Engineer: The target is a DUF3168 domain-containing protein from Oxalobacter, possibly a single domain of it: MSLQSEFETLVGASCDNRVYPNVAPAEAEKPYLTYFRASSVPATLDMDSEEVIQLFNTVLQVDACAATYTEAVNLAHDVRMKLREWERQNKVRQEKDLYEVETGLHHVVCEISVWHP

The starting design is a 72-residue minibinder: GKVTRYFLIPVDYDTNEPKLVEVSKEAYDRYEKIATKPNSVIREFAKDIGLEDYFDGPNNVRFFPVKKEVNQ

Predicted complex (target, then binder):
Amino acid sequence: MSLQSEFETLVGASCDNRVYPNVAPAEAEKPYLTYFRASSVPATLDMDSEEVIQLFNTVLQVDACAATYTEAVNLAHDVRMKLREWERQNKVRQEKDLYEVETGLHHVVCEISVWHP
Amino acid sequence: GKVTRYFLIPVDYDTNEPKLVEVSKEAYDRYEKIATKPNSVIREFAKDIGLEDYFDGPNNVRFFPVKKEVNQ
């Protein structure tokens, strides 16, 4: 299972599986989550011989999008609670608030550092 | 002959760097039995094996388990 599919499965219950990569459908029901891979960087661990282990640090940007600020904040909170129980080691690096005038949506934007093989 | 080496790889919360930590077979096997349990259980395990310092803050507590056969 890809990291993206794992993430979608992890957070789906918070928003009736309205989790969209990159962009939501134009008529998506609210609230919803969008996400994208902002970066992925390898790290190599040396086992003091010929053996190496490679892990990746992937940063996901996740937007909790809703018609009201309180709904966006609550959705982002639910996502953070699910991240605490994810099998992938992760850290929320930053959260910020945005208001998208053209759609009337509040966003809580989370940057999540995730370690995986 | 061949021996098996066991590792649990935490990610240091402060540096965001994975660390290769060799552990006993017993610790490795214990982790595999609890890896899917709530974060609180894994945190107590990390404390019990002396690795709790890697997990400061609200983040989840997980290791990446690795075992390898090596010639000795």

Where does it sit?

Analyst: It covers target strands bearing Leu45, Met47, Ile53, Leu55 and Trp115, and a mostly polar stretch from Arg84 to Lys91. All structures, and all verdicts on whether binding rises, falls or holds, are computed rather than measured.

Engineer: The first round puts glutamine in place of Phe55, in the binder's third helix, which grazes target Gln89. What happens?

Analyst: The predicted effect is positive, making this the best design so far. Gln55 has no stable target contact, so any benefit is probably indirect.

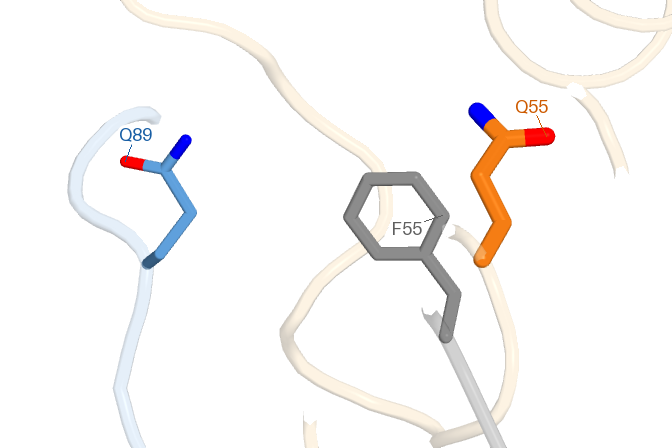
Glutamine in place of binder Phe55 near target Gln89, with old side chains gray, new ones orange and target residues blue. Throughout, dashed lines are the polar contacts of just the one model drawn; a bond that most other predictions lack is treated as absent in the text.

Engineer: What about proline in place of Val61, a binder loop residue making no lasting contact?

Analyst: It is predicted to be harmless, without a gain, and is not kept. Proline also stays clear of the target.

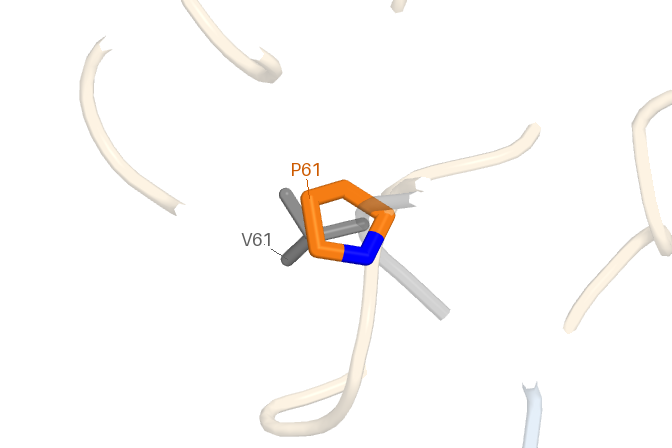
Proline in place of binder Val61, with no target residue close enough to draw.

Engineer: Next come serine in place of Asn39, proline in place of Val61 and isoleucine in place of Phe64. Asn39, in the second helix, contacts target Arg84 and Glu85; Phe64, on the second strand, meets target Leu55, Gln89, Trp115, His116 and Pro117.

Analyst: This is expected to be a stronger binder, and all three carry forward. Ser39 hydrogen-bonds to target Arg84 and Glu85, while Ile64 retains Leu55, Trp115 and Pro117. Proline alone was neutral, which suggests the other mutations matter, but neither is isolated.

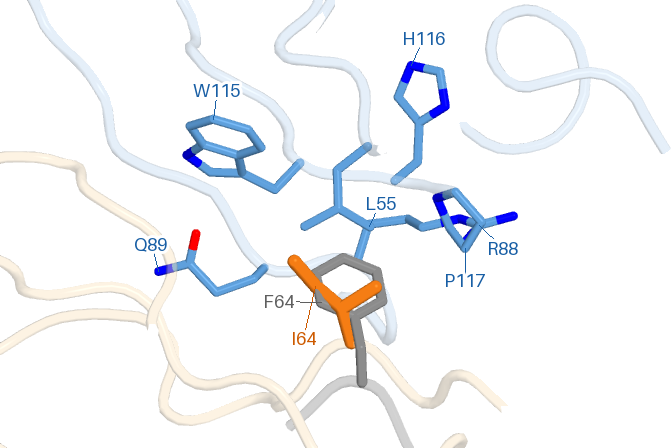
Isoleucine in place of binder Phe64, by target Leu55, Trp115 and Pro117.

Engineer: Now take valine in place of Ile9, lysine in place of Glu32 and phenylalanine in place of Ile64. Ile9, on the first strand, rests against target Leu45, Ile53 and Leu55; Ile64 meets Leu55, Trp115 and Pro117; Glu32 has no partner.

Analyst: The combination is predicted to be very damaging. Phe64 regains its earlier contacts, but Val9 loses all three hydrophobic partners. Shortening that side chain may loosen the packing.

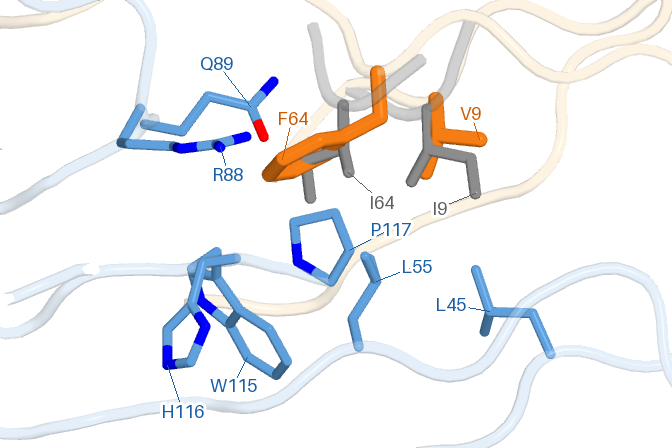
Phenylalanine in place of binder Ile64 and valine in place of Ile9, near target Leu45, Leu55 and Trp115.

Engineer: And tyrosine in place of Arg5, leucine in place of Pro18 and methionine in place of Lys19? Arg5 meets target Met47 and forms a salt bridge with Asp48. Loop residue Pro18 touches target Leu45, Leu55 and Trp115; Lys19 brushes Leu45.

Analyst: These are expected to reduce affinity sharply. The binder shifts, Tyr5 and Met19 make no stable contact, and Leu18 retains only target Trp115. Proline's compact ring may fit that patch better.

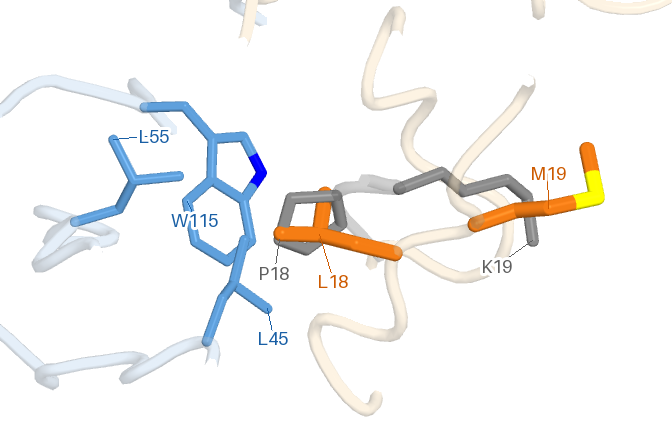
Leucine in place of binder Pro18 and methionine in place of Lys19, near target Leu45, Leu55 and Trp115.

Engineer: Consider phenylalanine in place of Tyr13, tyrosine in place of Leu20 and threonine in place of Pro65. Tyr13 holds target Lys91, Leu20 skims Leu45 through Met47 and Ile53, and Pro65 grazes Pro117.

Analyst: The predicted effect is strongly negative. Phe13 and Thr65 keep those contacts, and Tyr20 settles against target Met47 and Ile53. Binder Arg62 loses some contacts, but the cause is unclear.

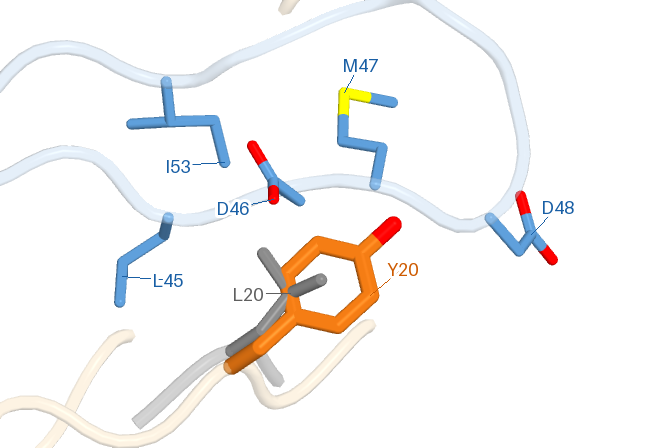
Tyrosine in place of binder Leu20, by target Met47 and Ile53.

Engineer: What of tyrosine in place of Thr36, glutamate in place of Ser39 and glutamine in place of Arg62? Thr36 brushes target Glu87, and Ser39 bonds to Arg84 and Glu85. Loop residue Arg62 lies along target Trp86 through Gln89, with backbone-directed hydrogen bonds and a salt bridge to Glu85.

Analyst: This is expected to be a much weaker binder. Tyr36 gains contacts with target Glu85 through Glu87, but Glu39 disengages and Gln62 makes only a backbone bond to Gln89. Removing positive charge and adding negative charge probably suits these glutamates poorly.

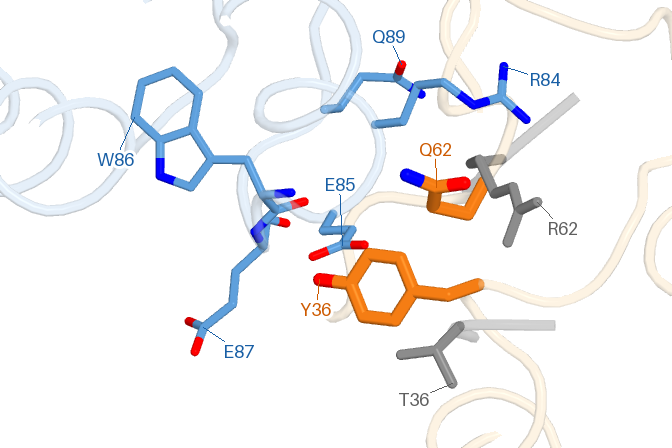
Glutamine in place of binder Arg62 and tyrosine in place of Thr36, near target Glu85 and Glu87, with the old binder laid onto the new pose.

Engineer: Another round has phenylalanine in place of Leu20, glutamine in place of Asn59 and glutamine in place of Arg62. Leu20 and Arg62 start as just described; Asn59 grazes target Asn90 and Lys91.

Analyst: Together they are predicted to be very harmful. Phe20 reaches target Thr44, Leu45 and Ile53, and Gln59 bonds to Asn90, but Gln62 scarcely reaches Gln89. Losing arginine's network may outweigh those additions.

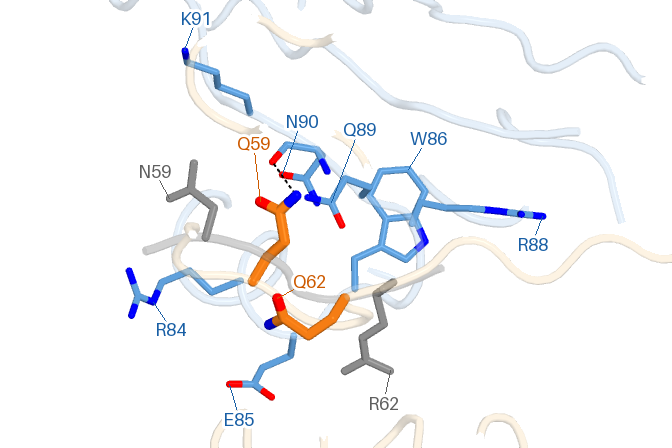
Glutamine in place of both Arg62 and Asn59 of the binder, near target Glu85, Gln89 and Asn90.

Engineer: How about phenylalanine in place of Val11, glutamine in place of Asp14 and methionine in place of Arg62? Besides Arg62's network, Val11 sits against target Gln89 and Trp115, and Asp14 skims Lys91.

Analyst: The predicted effect is severely negative. No reliable binding arrangement emerges, so contacts cannot be read. Crowding at binder position 11 or the missing arginine could contribute.

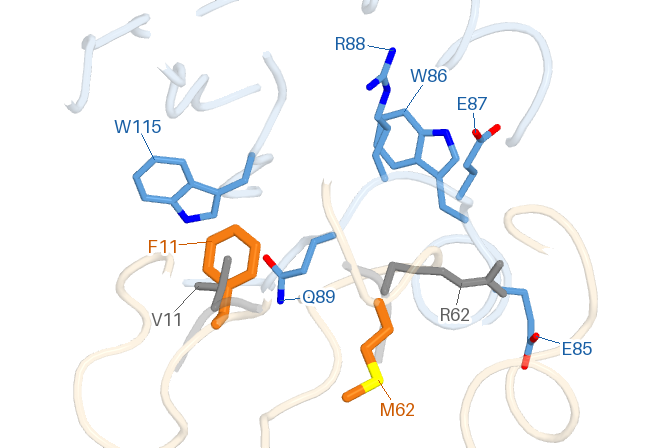
Methionine in place of binder Arg62 and phenylalanine in place of Val11, near target Glu85, Gln89 and Trp115, with the variant laid onto the earlier pose.

Engineer: And tyrosine in place of Phe7, a first-strand residue lying against target Met47 and Ile53?

Analyst: It is predicted to be tolerated, but is not adopted. Both contacts persist, so the ring probably does the work.

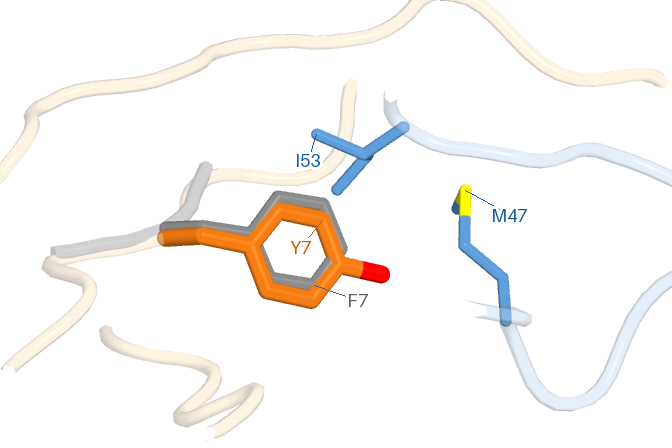
Tyrosine in place of binder Phe7, by target Met47 and Ile53.

Engineer: What about glutamate in place of Lys33, in the binder's first helix, with no target partner?

Analyst: Expected affinity is essentially unchanged, and Lys33 stays. Glutamate finds no partner either, which likely explains the indifference.

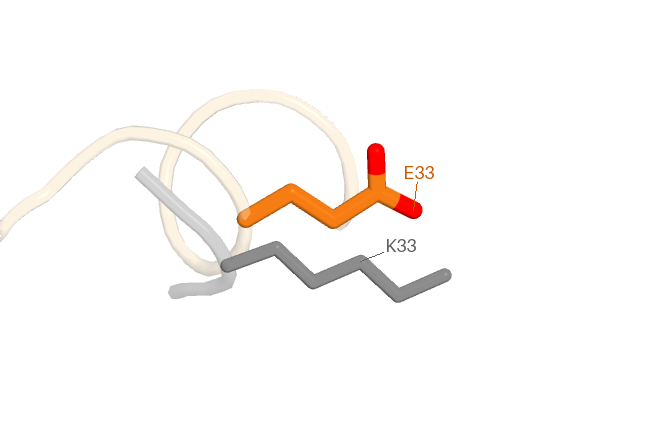
Glutamate in place of binder Lys33, with no target residue within drawing range.

Engineer: Now phenylalanine in place of Gln55, which has no stable contact?

Analyst: This reversal is predicted to be advantageous and becomes the best design so far. Phe55 makes no stable contact either, though binder Asn16 gains a backbone bond to target Trp115. The opposite swap was favored earlier, so the preference may depend on the intervening mutations; the contacts don't settle it.

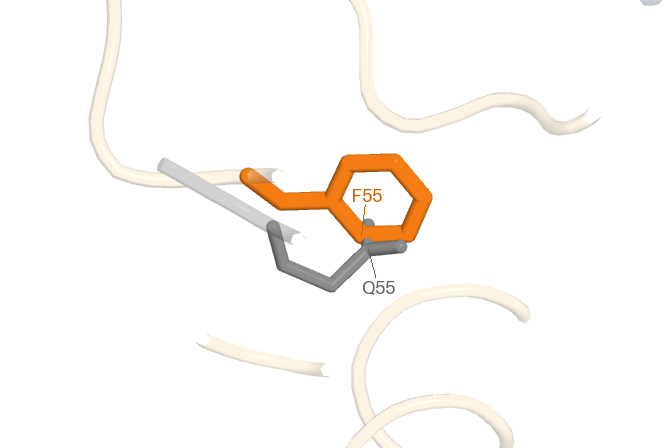
Phenylalanine in place of binder Gln55, with no target residue near enough to show.

Engineer: And glutamate in place of Lys19, the loop residue brushing target Leu45?

Analyst: That is expected to reduce affinity, so lysine stays. Glu19 makes no stable contact. Repulsion from the target's Asp46 and Asp48 is conceivable, but the contacts don't establish it.

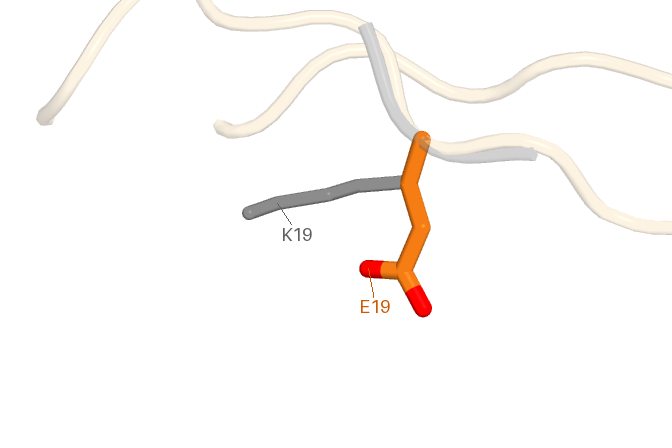
Glutamate in place of binder Lys19, with no target residue close enough to draw.

Engineer: What about lysine in place of Arg5, which touches target Met47 and pairs with Asp48?

Analyst: The predicted effect is neutral, and arginine remains. Lys5 only grazes Met47 and lacks the salt bridge, suggesting that bridge is dispensable.

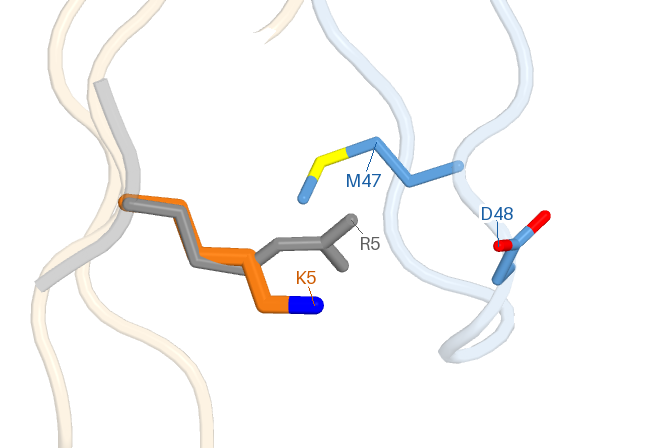
Lysine in place of binder Arg5, near target Met47 and Asp48.

Engineer: Take histidine in place of Asn16, valine in place of Asn59 and leucine in place of Pro61, all in loops. Asn16 hydrogen-bonds to target Ser113 and Trp115, Asn59 touches Lys91, and Pro61 skims Arg84.

Analyst: The set is predicted to be highly damaging. His16 gains contacts, Val59 moves to target Arg84, and Leu61 has no stable partner. Binder Asn60 loses its backbone bond to target Asn90, so its loop may be disturbed.

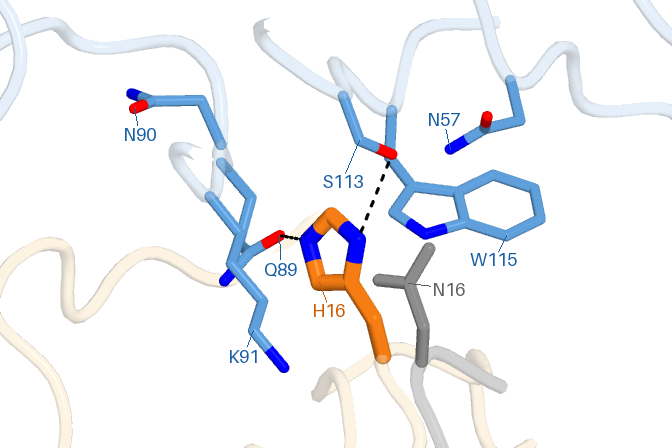
Histidine in place of binder Asn16, by target Gln89, Ser113 and Trp115.

Engineer: And aspartate in place of Asn60, which touches target Arg84 and Gln89 and hydrogen-bonds to the backbones of Trp86, Arg88 and Asn90?

Analyst: A far weaker binder is expected. Asp60 loses those bonds, probably because asparagine's amide can donate hydrogen bonds to backbone carbonyls, whereas a carboxylate cannot.

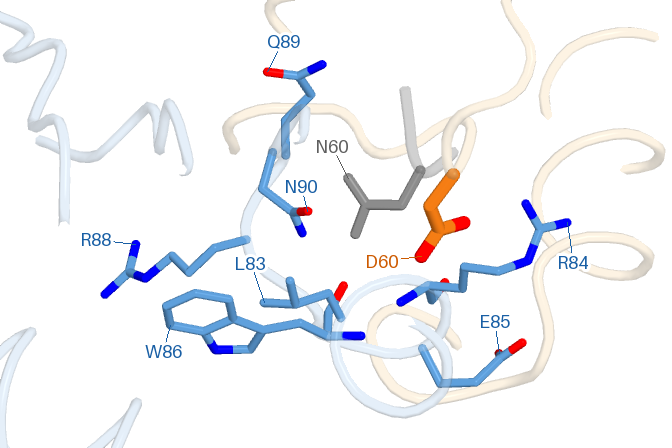
Aspartate in place of binder Asn60, near target Trp86, Arg88 and Asn90.

Engineer: Which design comes out best?

Analyst: The one from round twelve, predicted to bind far better than the start, with a confidently modelled interface. Its net changes are Ser39, Pro61 and Ile64: GKVTRYFLIPVDYDTNEPKLVEVSKEAYDRYEKIATKPSSVIREFAKDIGLEDYFDGPNNPRFIPVKKEVNQ

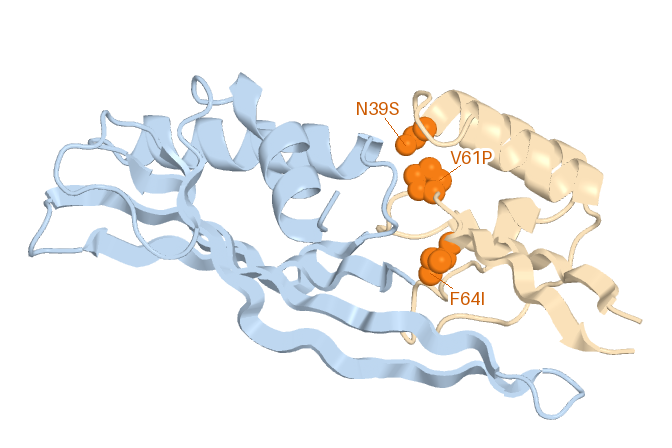
The final complex, target pale blue and binder pale orange, with side chains that differ from the start as orange spheres.

Engineer: So what does this target want?

Analyst: The predictions favor hydrophobic cover for its strands: an aromatic ring at binder position 7, with Ile9, Val11, Pro18 and Ile64. Along the target's polar stretch they favor hydrogen-bond donors: binder Asn60, the clearest single requirement, and probably Arg62 and Ser39. They disfavor acids at binder positions 19 and 60. Shrinking Ile9, replacing Arg62 and enlarging Val11, Asn16, Pro18 or Leu20 also look risky, although those mutations appear only in combinations.